Researcher: Let's start from the sequences. The target is a DUF7683 domain-containing protein from Bacteroidota, possibly one domain of something longer: METEVQRLISWFDKETDSLISEYNIEVLISLDELKTIFDPYPDDPLMYMVYDISPEIGVSLNKYFPFSFDFEKYSYQLDCFTAGT
The starting binder is a nanobody, numbered straight along the chain: QVQLQESGGGLVQAGGSLRLSCAASGSISNIVLMGWYRQAPGKEREFVAGIDFLGTLAYADSVKGRFTISRDNAKNTVYLQMNSLKPEDTAVYYCAVLERVLTPSGRYRPSNEYYWGQGTQVTVSS

Modelled complex:
């Protein structure tokens, strides 16, 4: 199922700041579940901003879908793109 | 580049109603969210209600059931119908717009910066 909004995990090499890869999670976890995990900024009620993923948040996300985090090598963010035109 | 025009504020007795309007003009093709924030004296600005480009609605818990946001797409205007007003609703109400931006990868993402209107005063007397 394709949606107009695509949320994803992005991760970056801690030494170079280069983007390594992305993993689309839009169909794996709902916005309401994300709000519970991230406790979004007061001015971002629909979670359109970028959020850092801490190891604690990573554990919470793993309750909804499997994902192999390596916080020694990578920094992780929740990001959002608008799909389509 | 987006221009915002707010209207509809004023003085009203508790229990009354007001309807706020915010018309967007200019470079409007990239708007992904329009909404309302408010700020009372000595307090931080807080979210009130918003509607995104998909029609998704969001409300602050303090206004749910009393306030209704709607959009007229032909006019690029959002409205905030405020019913059952209380003295604690007294604030300057700001229209806010979030645009999407093009990234170097060629994809669009929502901006981290809102564009703000000048604000309109709502005063609810007891």
């Amino acid at each position: 199922m394709e949606t107009e909004v695509q949320r994803l995990i992005s991760w970056f090499d801690k030494e170079t700041d280069s983007l390594i890869s992305e993993y689309n999670i839009e169909v794996l976890i709902s916005l309401d579940e994300l709000k519970t995990i991230f406790d979004p900024y007061p001015d971002d009620p629909l979670m359109y901003m970028v959020y850092d993923i801490s190891p604690e948040i990573g554990v919470s996300l793993n309750k909804y879908f499997p994902f192999s985090f390596d916080f020694e090598k990578y920094s992780y963010q929740l990001d959002c793109f608008t799909a389509g035109t | 580049q987006v221009q915002l025009q707010e209207s509809g504020g004023g003085l009203v007795q508790a229990g009354g109603s007001l309807r706020l309007s915010c018309a967007a003009s200019g470079s409007i093709s990239n708007i992904v969210l329009m909404g309302w924030y408010r700020q009372a004296p000595g307090k931080e600005r807080e979210f009130v209600a918003g509607i995104d480009f998909l029609g998704t609605l969001a409300y602050a818990d303090s206004v749910k059931g009393r306030f209704t946001i709607s959009r007229d797409n032909a006019k690029n205007t959002v409205y905030l119908q405020m019913n059952s007003l209380k003295p604690e609703d007294t604030a300057v109400y700001y229209c806010a717009v979030l645009e999407r931006v093009l990234t170097p990868s060629g994809r669009y993402r929502p901006s981290n910066e809102y564009y703000w209107g000048q604000g309109t005063q709502v005063t609810v007397s007891s």
How does it sit?

Modeller: Its long CDR3 lies along the target's strand residues F81 and T82. There the binder's Y108 pairs backbone to backbone with T82, R107 forms a salt bridge with target E22, and R109 forms one with target D79. CDR2 covers a second area: D52, T56 and A58 meet target L46, F53 meets V5 and T82, and L54 meets E4. Framework residues Y37 and F47 reach the target loop at D43 and P45.

Researcher: How much of this is measured?

Modeller: None of it. The complexes are computer models, and every verdict on binding is a prediction drawn from them. Each edit is made on the best design so far, which I'll call the template.

Researcher: The first round pairs L54→I in CDR2 with Y108→T in CDR3. L54 packs against target E4, and Y108 holds T82 through its backbone. What happens?

Modeller: Predicted affinity is about level, so the template stays as it is. I54 still packs on E4. T108 keeps the backbone pairing and adds a side-chain hydrogen bond to T82, but D52 loses its packing on Y48 and F53 its packing on T82. Those gains and losses may roughly cancel.

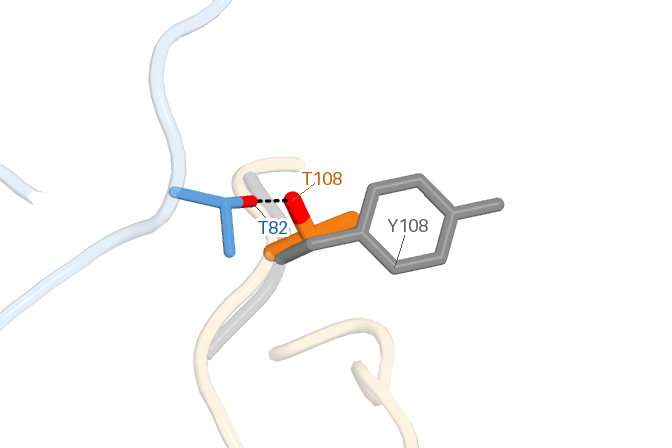
Y108→T beside target T82, with the old side chain in gray, the new one in orange and the target in blue. In every panel, a dashed line is a polar contact in that particular model; the text counts only contacts that most of the models share.

Researcher: Next is Y114→N alone, late in CDR3. Y114 hydrogen-bonds to the backbone of D43 and packs on M49. Can a much smaller residue do that job?

Modeller: This edit outperforms the template in silico by a wide margin, so N114 is carried forward. Asparagine keeps the hydrogen bond to D43's backbone and gives up M49. Around it, V32 now packs on Y48, L33 packs on P45, and N112 hydrogen-bonds to V50's backbone. A likely reason is size: a smaller polar side chain keeps the polar contact while leaving its neighbours more room.

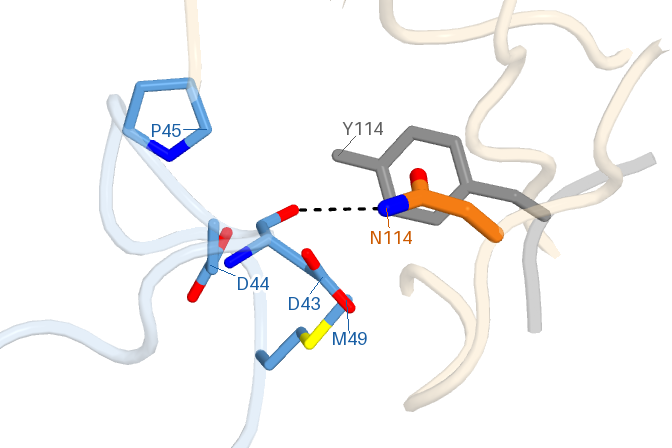
Y114→N near target D43, D44, P45 and M49.

Researcher: Now two larger aromatics in CDR3, Y108→W and N112→Y. In the current template, Y108 pairs with T82's backbone and packs on G84, while N112 hydrogen-bonds to V50's backbone and packs on V50.

Modeller: Together they are expected to hurt badly, and the template stands. W108 keeps the backbone pairing and turns to T85. Y112 packs on M49 and V50 but no longer hydrogen-bonds to V50. V32, L33 and R100 also lose contacts with Y48, P45 and T82. The added bulk may be displacing these neighbours, though the round can't say which edit is responsible.

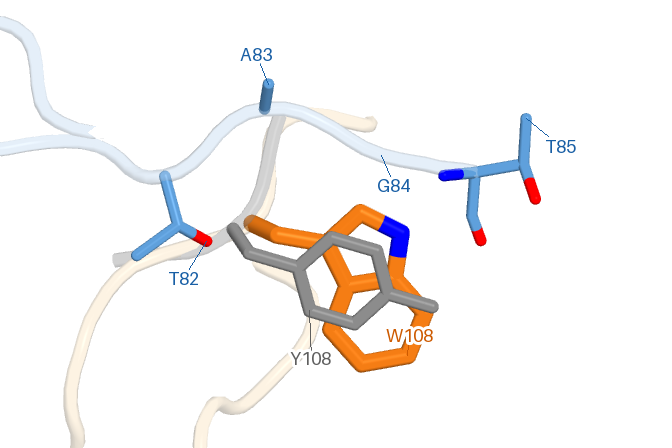
Y108→W near target T82, A83, G84 and T85.

Researcher: What about L54→F with R100→S? L54 packs on E4. R100, in CDR3, hydrogen-bonds to T82 and to A83's backbone.

Modeller: Predicted affinity is far lower, so neither edit is kept. The model can't place either new side chain with confidence, so there are no new contacts to interpret. Serine is much shorter than arginine and may not reach T82 and A83, but the pair leaves that untested.

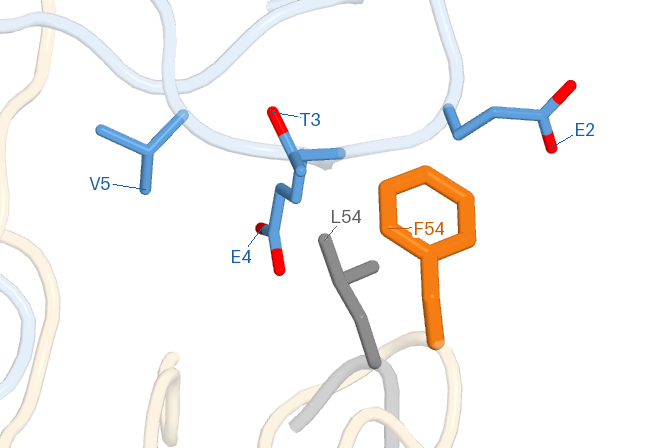
L54→F near target E2, T3, E4 and V5.

Researcher: Then two reductions: L54→A, which trims the residue on E4, and N112→G, which removes the side chain that bonds to V50's backbone.

Modeller: The pair underperforms the template by a wide margin in silico and is dropped. A54 makes only slight contact with T3, and G112 only slight contact with M49. V32, L33 and R100 lose contacts too. The simplest inference is that too little side chain is left at both places, with the blame unassigned.

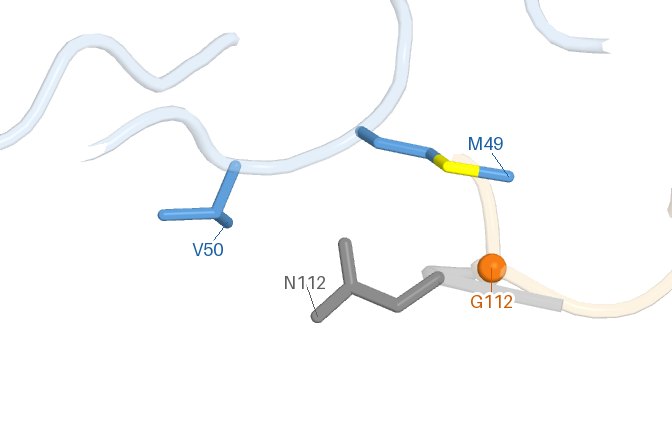
N112→G near target M49 and V50.

Researcher: Here is R100 by itself, as R100→L. The arginine bonds to T82 and to A83's backbone. Could a greasy side chain replace it?

Modeller: This one is expected to hurt, plainly though not drastically, and R100 stays. L100 packs on T3 and T82, but leucine's side chain can't hydrogen-bond, so both polar links disappear. L54 also loses E4, and L33 loses P45. The new packing probably doesn't make up for the lost hydrogen bonds.

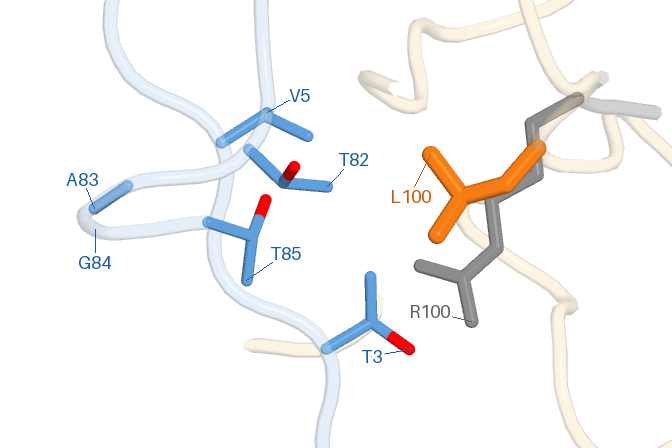
R100→L near target T3, V5, T82, A83, G84 and T85.

Researcher: The next round combines A58→V in CDR2 with T103→L in CDR3. A58 packs on L46, and T103 only grazes F81.

Modeller: Predicted affinity is higher, and both edits join the template. V58 packs on P45 as well as L46, which suits a slightly larger hydrophobic side chain. L103 still only grazes F81, so the contacts give it no clear role. Valine is the likelier contributor, but the two were never separated.

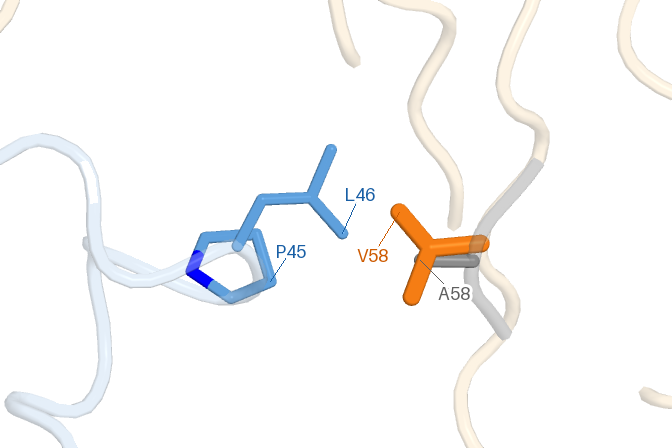
A58→V near target P45 and L46.

Researcher: Now L54→F returns, this time with R109→Q. L54 packs on E4, while R109 forms a salt bridge with D79 and packs on F81.

Modeller: The combination is expected to hurt badly, so the template is unchanged. F54 does pack, on E4 and A83. Q109 keeps F81 but loses the salt bridge, since glutamine carries no charge. That loss is a plausible cause, although F53 also lets go of V5 and the two edits can't be told apart.

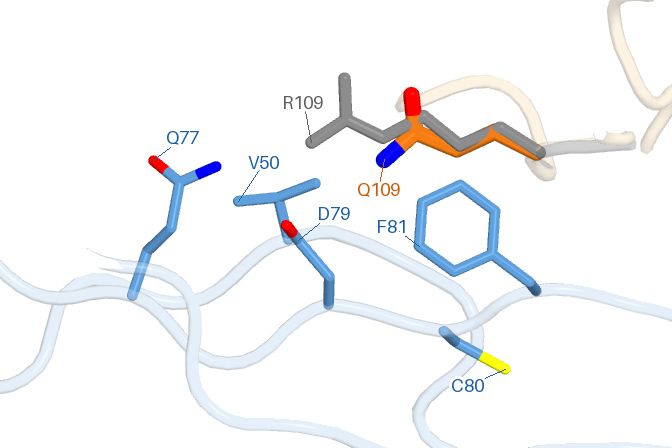
R109→Q near target V50, Q77, D79, C80 and F81.

Researcher: Two CDR2 edits follow, F53→Y and V58→W. F53 packs on V5, Y48 and T82, and V58 on P45 and L46.

Modeller: The pair falls far short of the template in silico and is set aside. Neither new side chain gets a reliable position, so the contacts don't explain the result. Tryptophan is much bulkier than valine and may not fit, but that is only a guess.

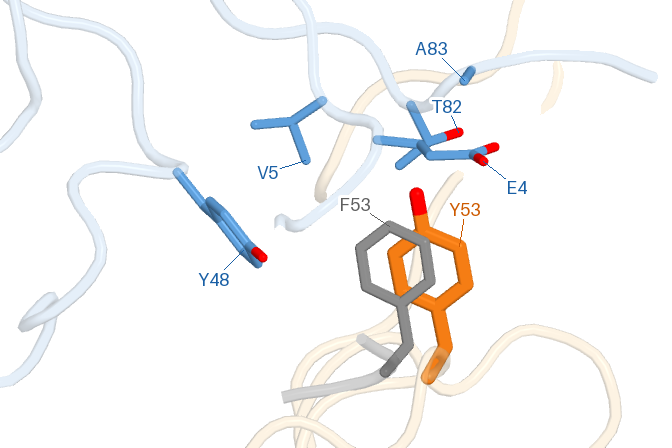
F53→Y near target E4, V5, Y48, T82 and A83.

Researcher: Next come L33→F in CDR1 and L98→I at the start of CDR3. L33 packs on P45, and L98 on Y48.

Modeller: Together they are expected to help, and both are carried forward. F33 now covers L46 as well as P45, and I98 packs on M49 instead of Y48. D52 regains its packing on Y48, and N114 makes a second hydrogen bond to D43. The larger aromatic ring at 33 probably covers more of the hydrophobic loop, though I98 may share the credit.

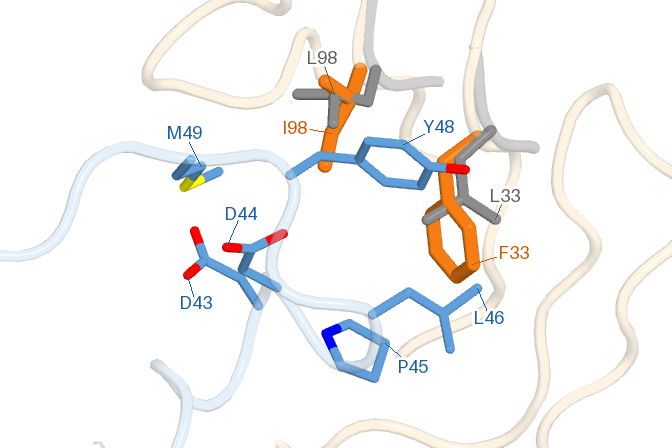
L33→F and L98→I near target D43, D44, P45, L46, Y48 and M49.

Researcher: And I98→N with R107→L? I98 packs on M49. R107 has its salt bridge with E22 and packs on F81.

Modeller: Predicted affinity is lower, so the template holds. N98 makes only faint contact with Y48 and M49. L107 packs on M1 and F81 but has no charge to offer E22. Losing that charge pairing is a reasonable explanation, with the polar residue at 98 a possible second cause.

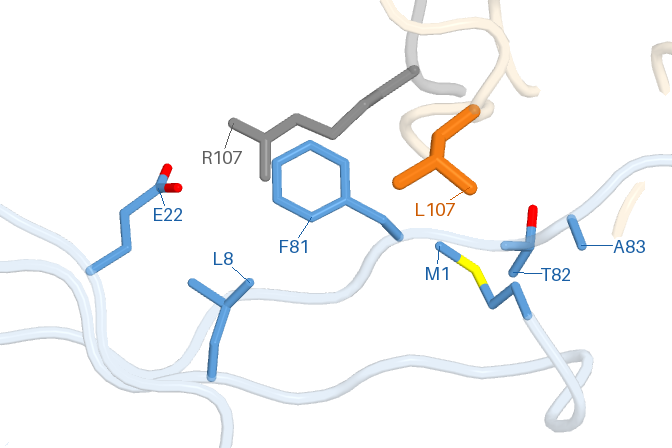
R107→L near target M1, L8, E22, F81, T82 and A83.

Researcher: Let's take R107 alone, then: R107→G, removing the side chain that meets E22 and F81.

Modeller: It underperforms heavily in silico, and R107 remains. G107 has no lasting contact with the target. L103 now packs on F81, which evidently isn't enough. With no side chain, glycine can supply neither the charge for E22 nor the packing on F81.

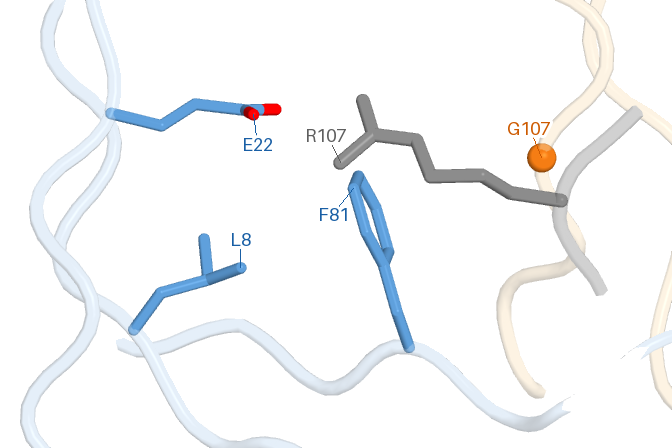
R107→G near target L8, E22 and F81.

Researcher: F33→M is also a single edit. The phenylalanine packs on P45 and L46, and methionine is hydrophobic too.

Modeller: Even so, predicted affinity is far lower, and F33 stays. M33 packs on L46 but not P45, and D52 loses all its contacts with L46 and Y48. Being hydrophobic doesn't seem to be enough here; the flat aromatic ring probably matters.

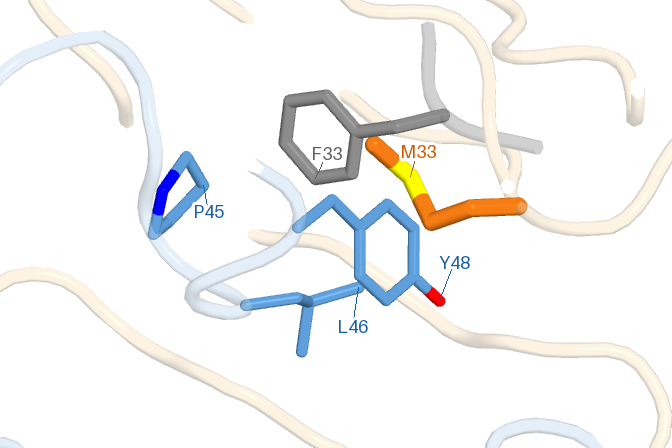
F33→M near target P45, L46 and Y48.

Researcher: What about R107→W with E113→V? R107 bridges to E22 and packs on F81, while E113 just brushes M49.

Modeller: The pair is expected to hurt badly, and neither edit is kept. The model doesn't settle on a position for either side chain. Tryptophan can't form the salt bridge with E22, which may account for part of the drop, but E113→V is mixed in with it.

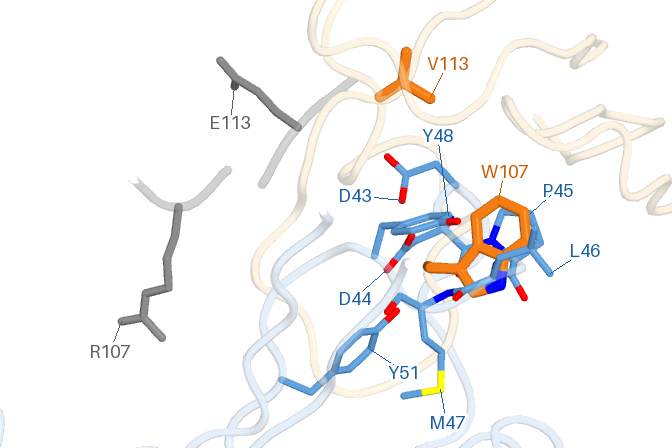
R107→W and E113→V laid onto the earlier design's pose, near target D43, D44, P45, L46, M47, Y48 and Y51.

Researcher: Now F53→I with N112→D. F53 touches E4, V5, Y48 and T82, and N112 bonds to V50's backbone and packs on V50.

Modeller: This round lands far below the template in silico, so both originals stay. I53 keeps no stable contact, and D112 only skims M49. F33 also loses P45, and D52 loses L46 and its hydrogen bond to Y48. Isoleucine lacks the broad ring that spans those four residues, a likely factor, but D112 may weigh in too.

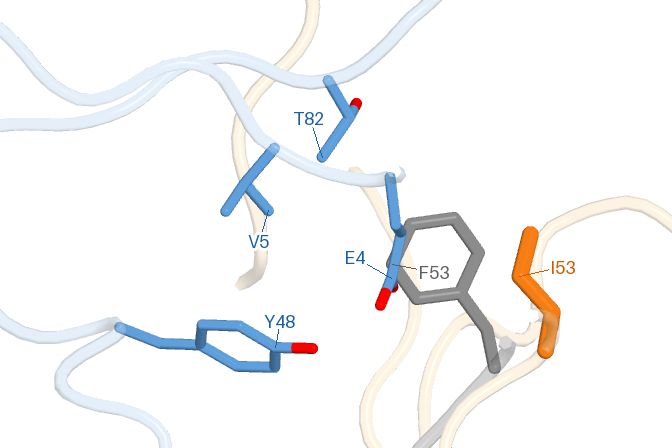
F53→I near target E4, V5, Y48 and T82.

Researcher: And D52→I with V58→L? D52 packs on L46 and Y48 and hydrogen-bonds to Y48. V58 packs on P45 and L46.

Modeller: Predicted affinity is far lower, and the template keeps D52 and V58. I52 and L58 both pack on L46 only. Isoleucine's side chain can't hydrogen-bond to Y48, which may be the larger loss, though L58 also gives up P45.

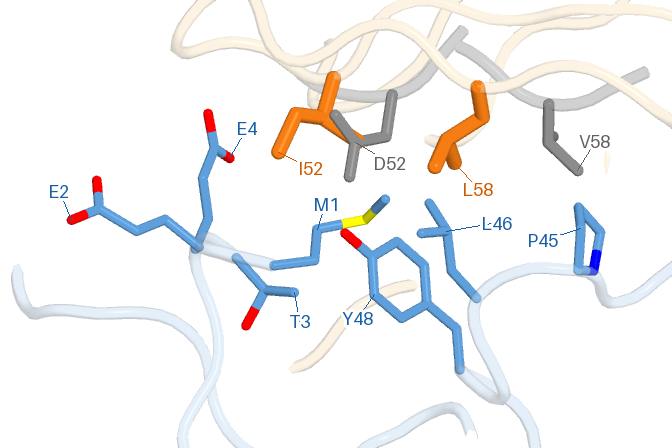
D52→I and V58→L near target M1, E2, T3, E4, P45, L46 and Y48.

Researcher: That's the last round. Where does the template end up?

Modeller: The best design carries L33→F, A58→V, L98→I, T103→L and Y114→N. Its predicted affinity is far higher than the starting design's, and its modelled interface is confident. The full sequence is: QVQLQESGGGLVQAGGSLRLSCAASGSISNIVFMGWYRQAPGKEREFVAGIDFLGTLVYADSVKGRFTISRDNAKNTVYLQMNSLKPEDTAVYYCAVIERVLLPSGRYRPSNENYWGQGTQVTVSS

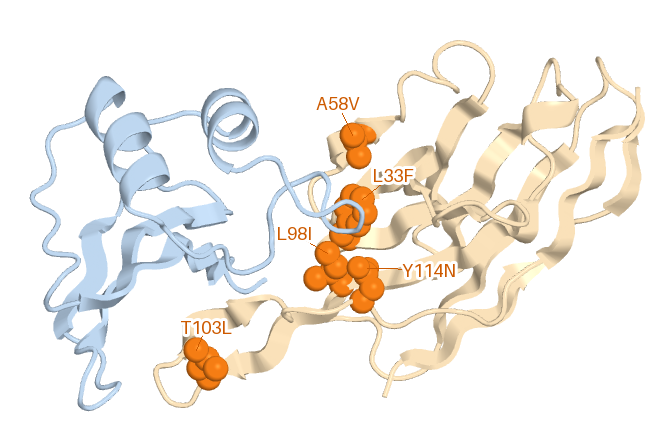
The whole final complex, with the target pale blue, the binder pale orange and the side chains that differ from the start as orange spheres.

Researcher: So what does this target want from a binder?

Modeller: For its hydrophobic loop, at P45 and L46, the predictions favor an aromatic ring at 33, where methionine alone fares far worse. They also favor a compact hydrophobic residue at 58: valine comes in with a gain, while tryptophan and leucine appear only in losing pairs. D52 adds a polar link to Y48, and its one replacement, also paired, does badly.

Researcher: And the charged side?

Modeller: Keep arginine at 107 for E22 and F81; glycine alone is far worse, and leucine and tryptophan lose in pairs. Arginine at 109 suits D79, on the evidence of one paired edit. At 100, arginine's hydrogen bonds to T82 and A83 look better than leucine's packing.

Researcher: What about the rest of CDR3 and CDR2?

Modeller: A small polar asparagine at 114 is the clearest single gain, holding D43 without tyrosine's bulk. Asparagine at 112 and phenylalanine at 53 are also favored, but every replacement there came with another edit. Position 54 tolerates isoleucine in a pair that came out level, while phenylalanine and alanine appear only in losing pairs. At 108 the backbone pairing with T82 survives both substitutions, so the side chain's role is less certain. Overall, the predictions advise against removing charge opposite E22 and D79, or crowding the CDR3 residues around D43 and V50.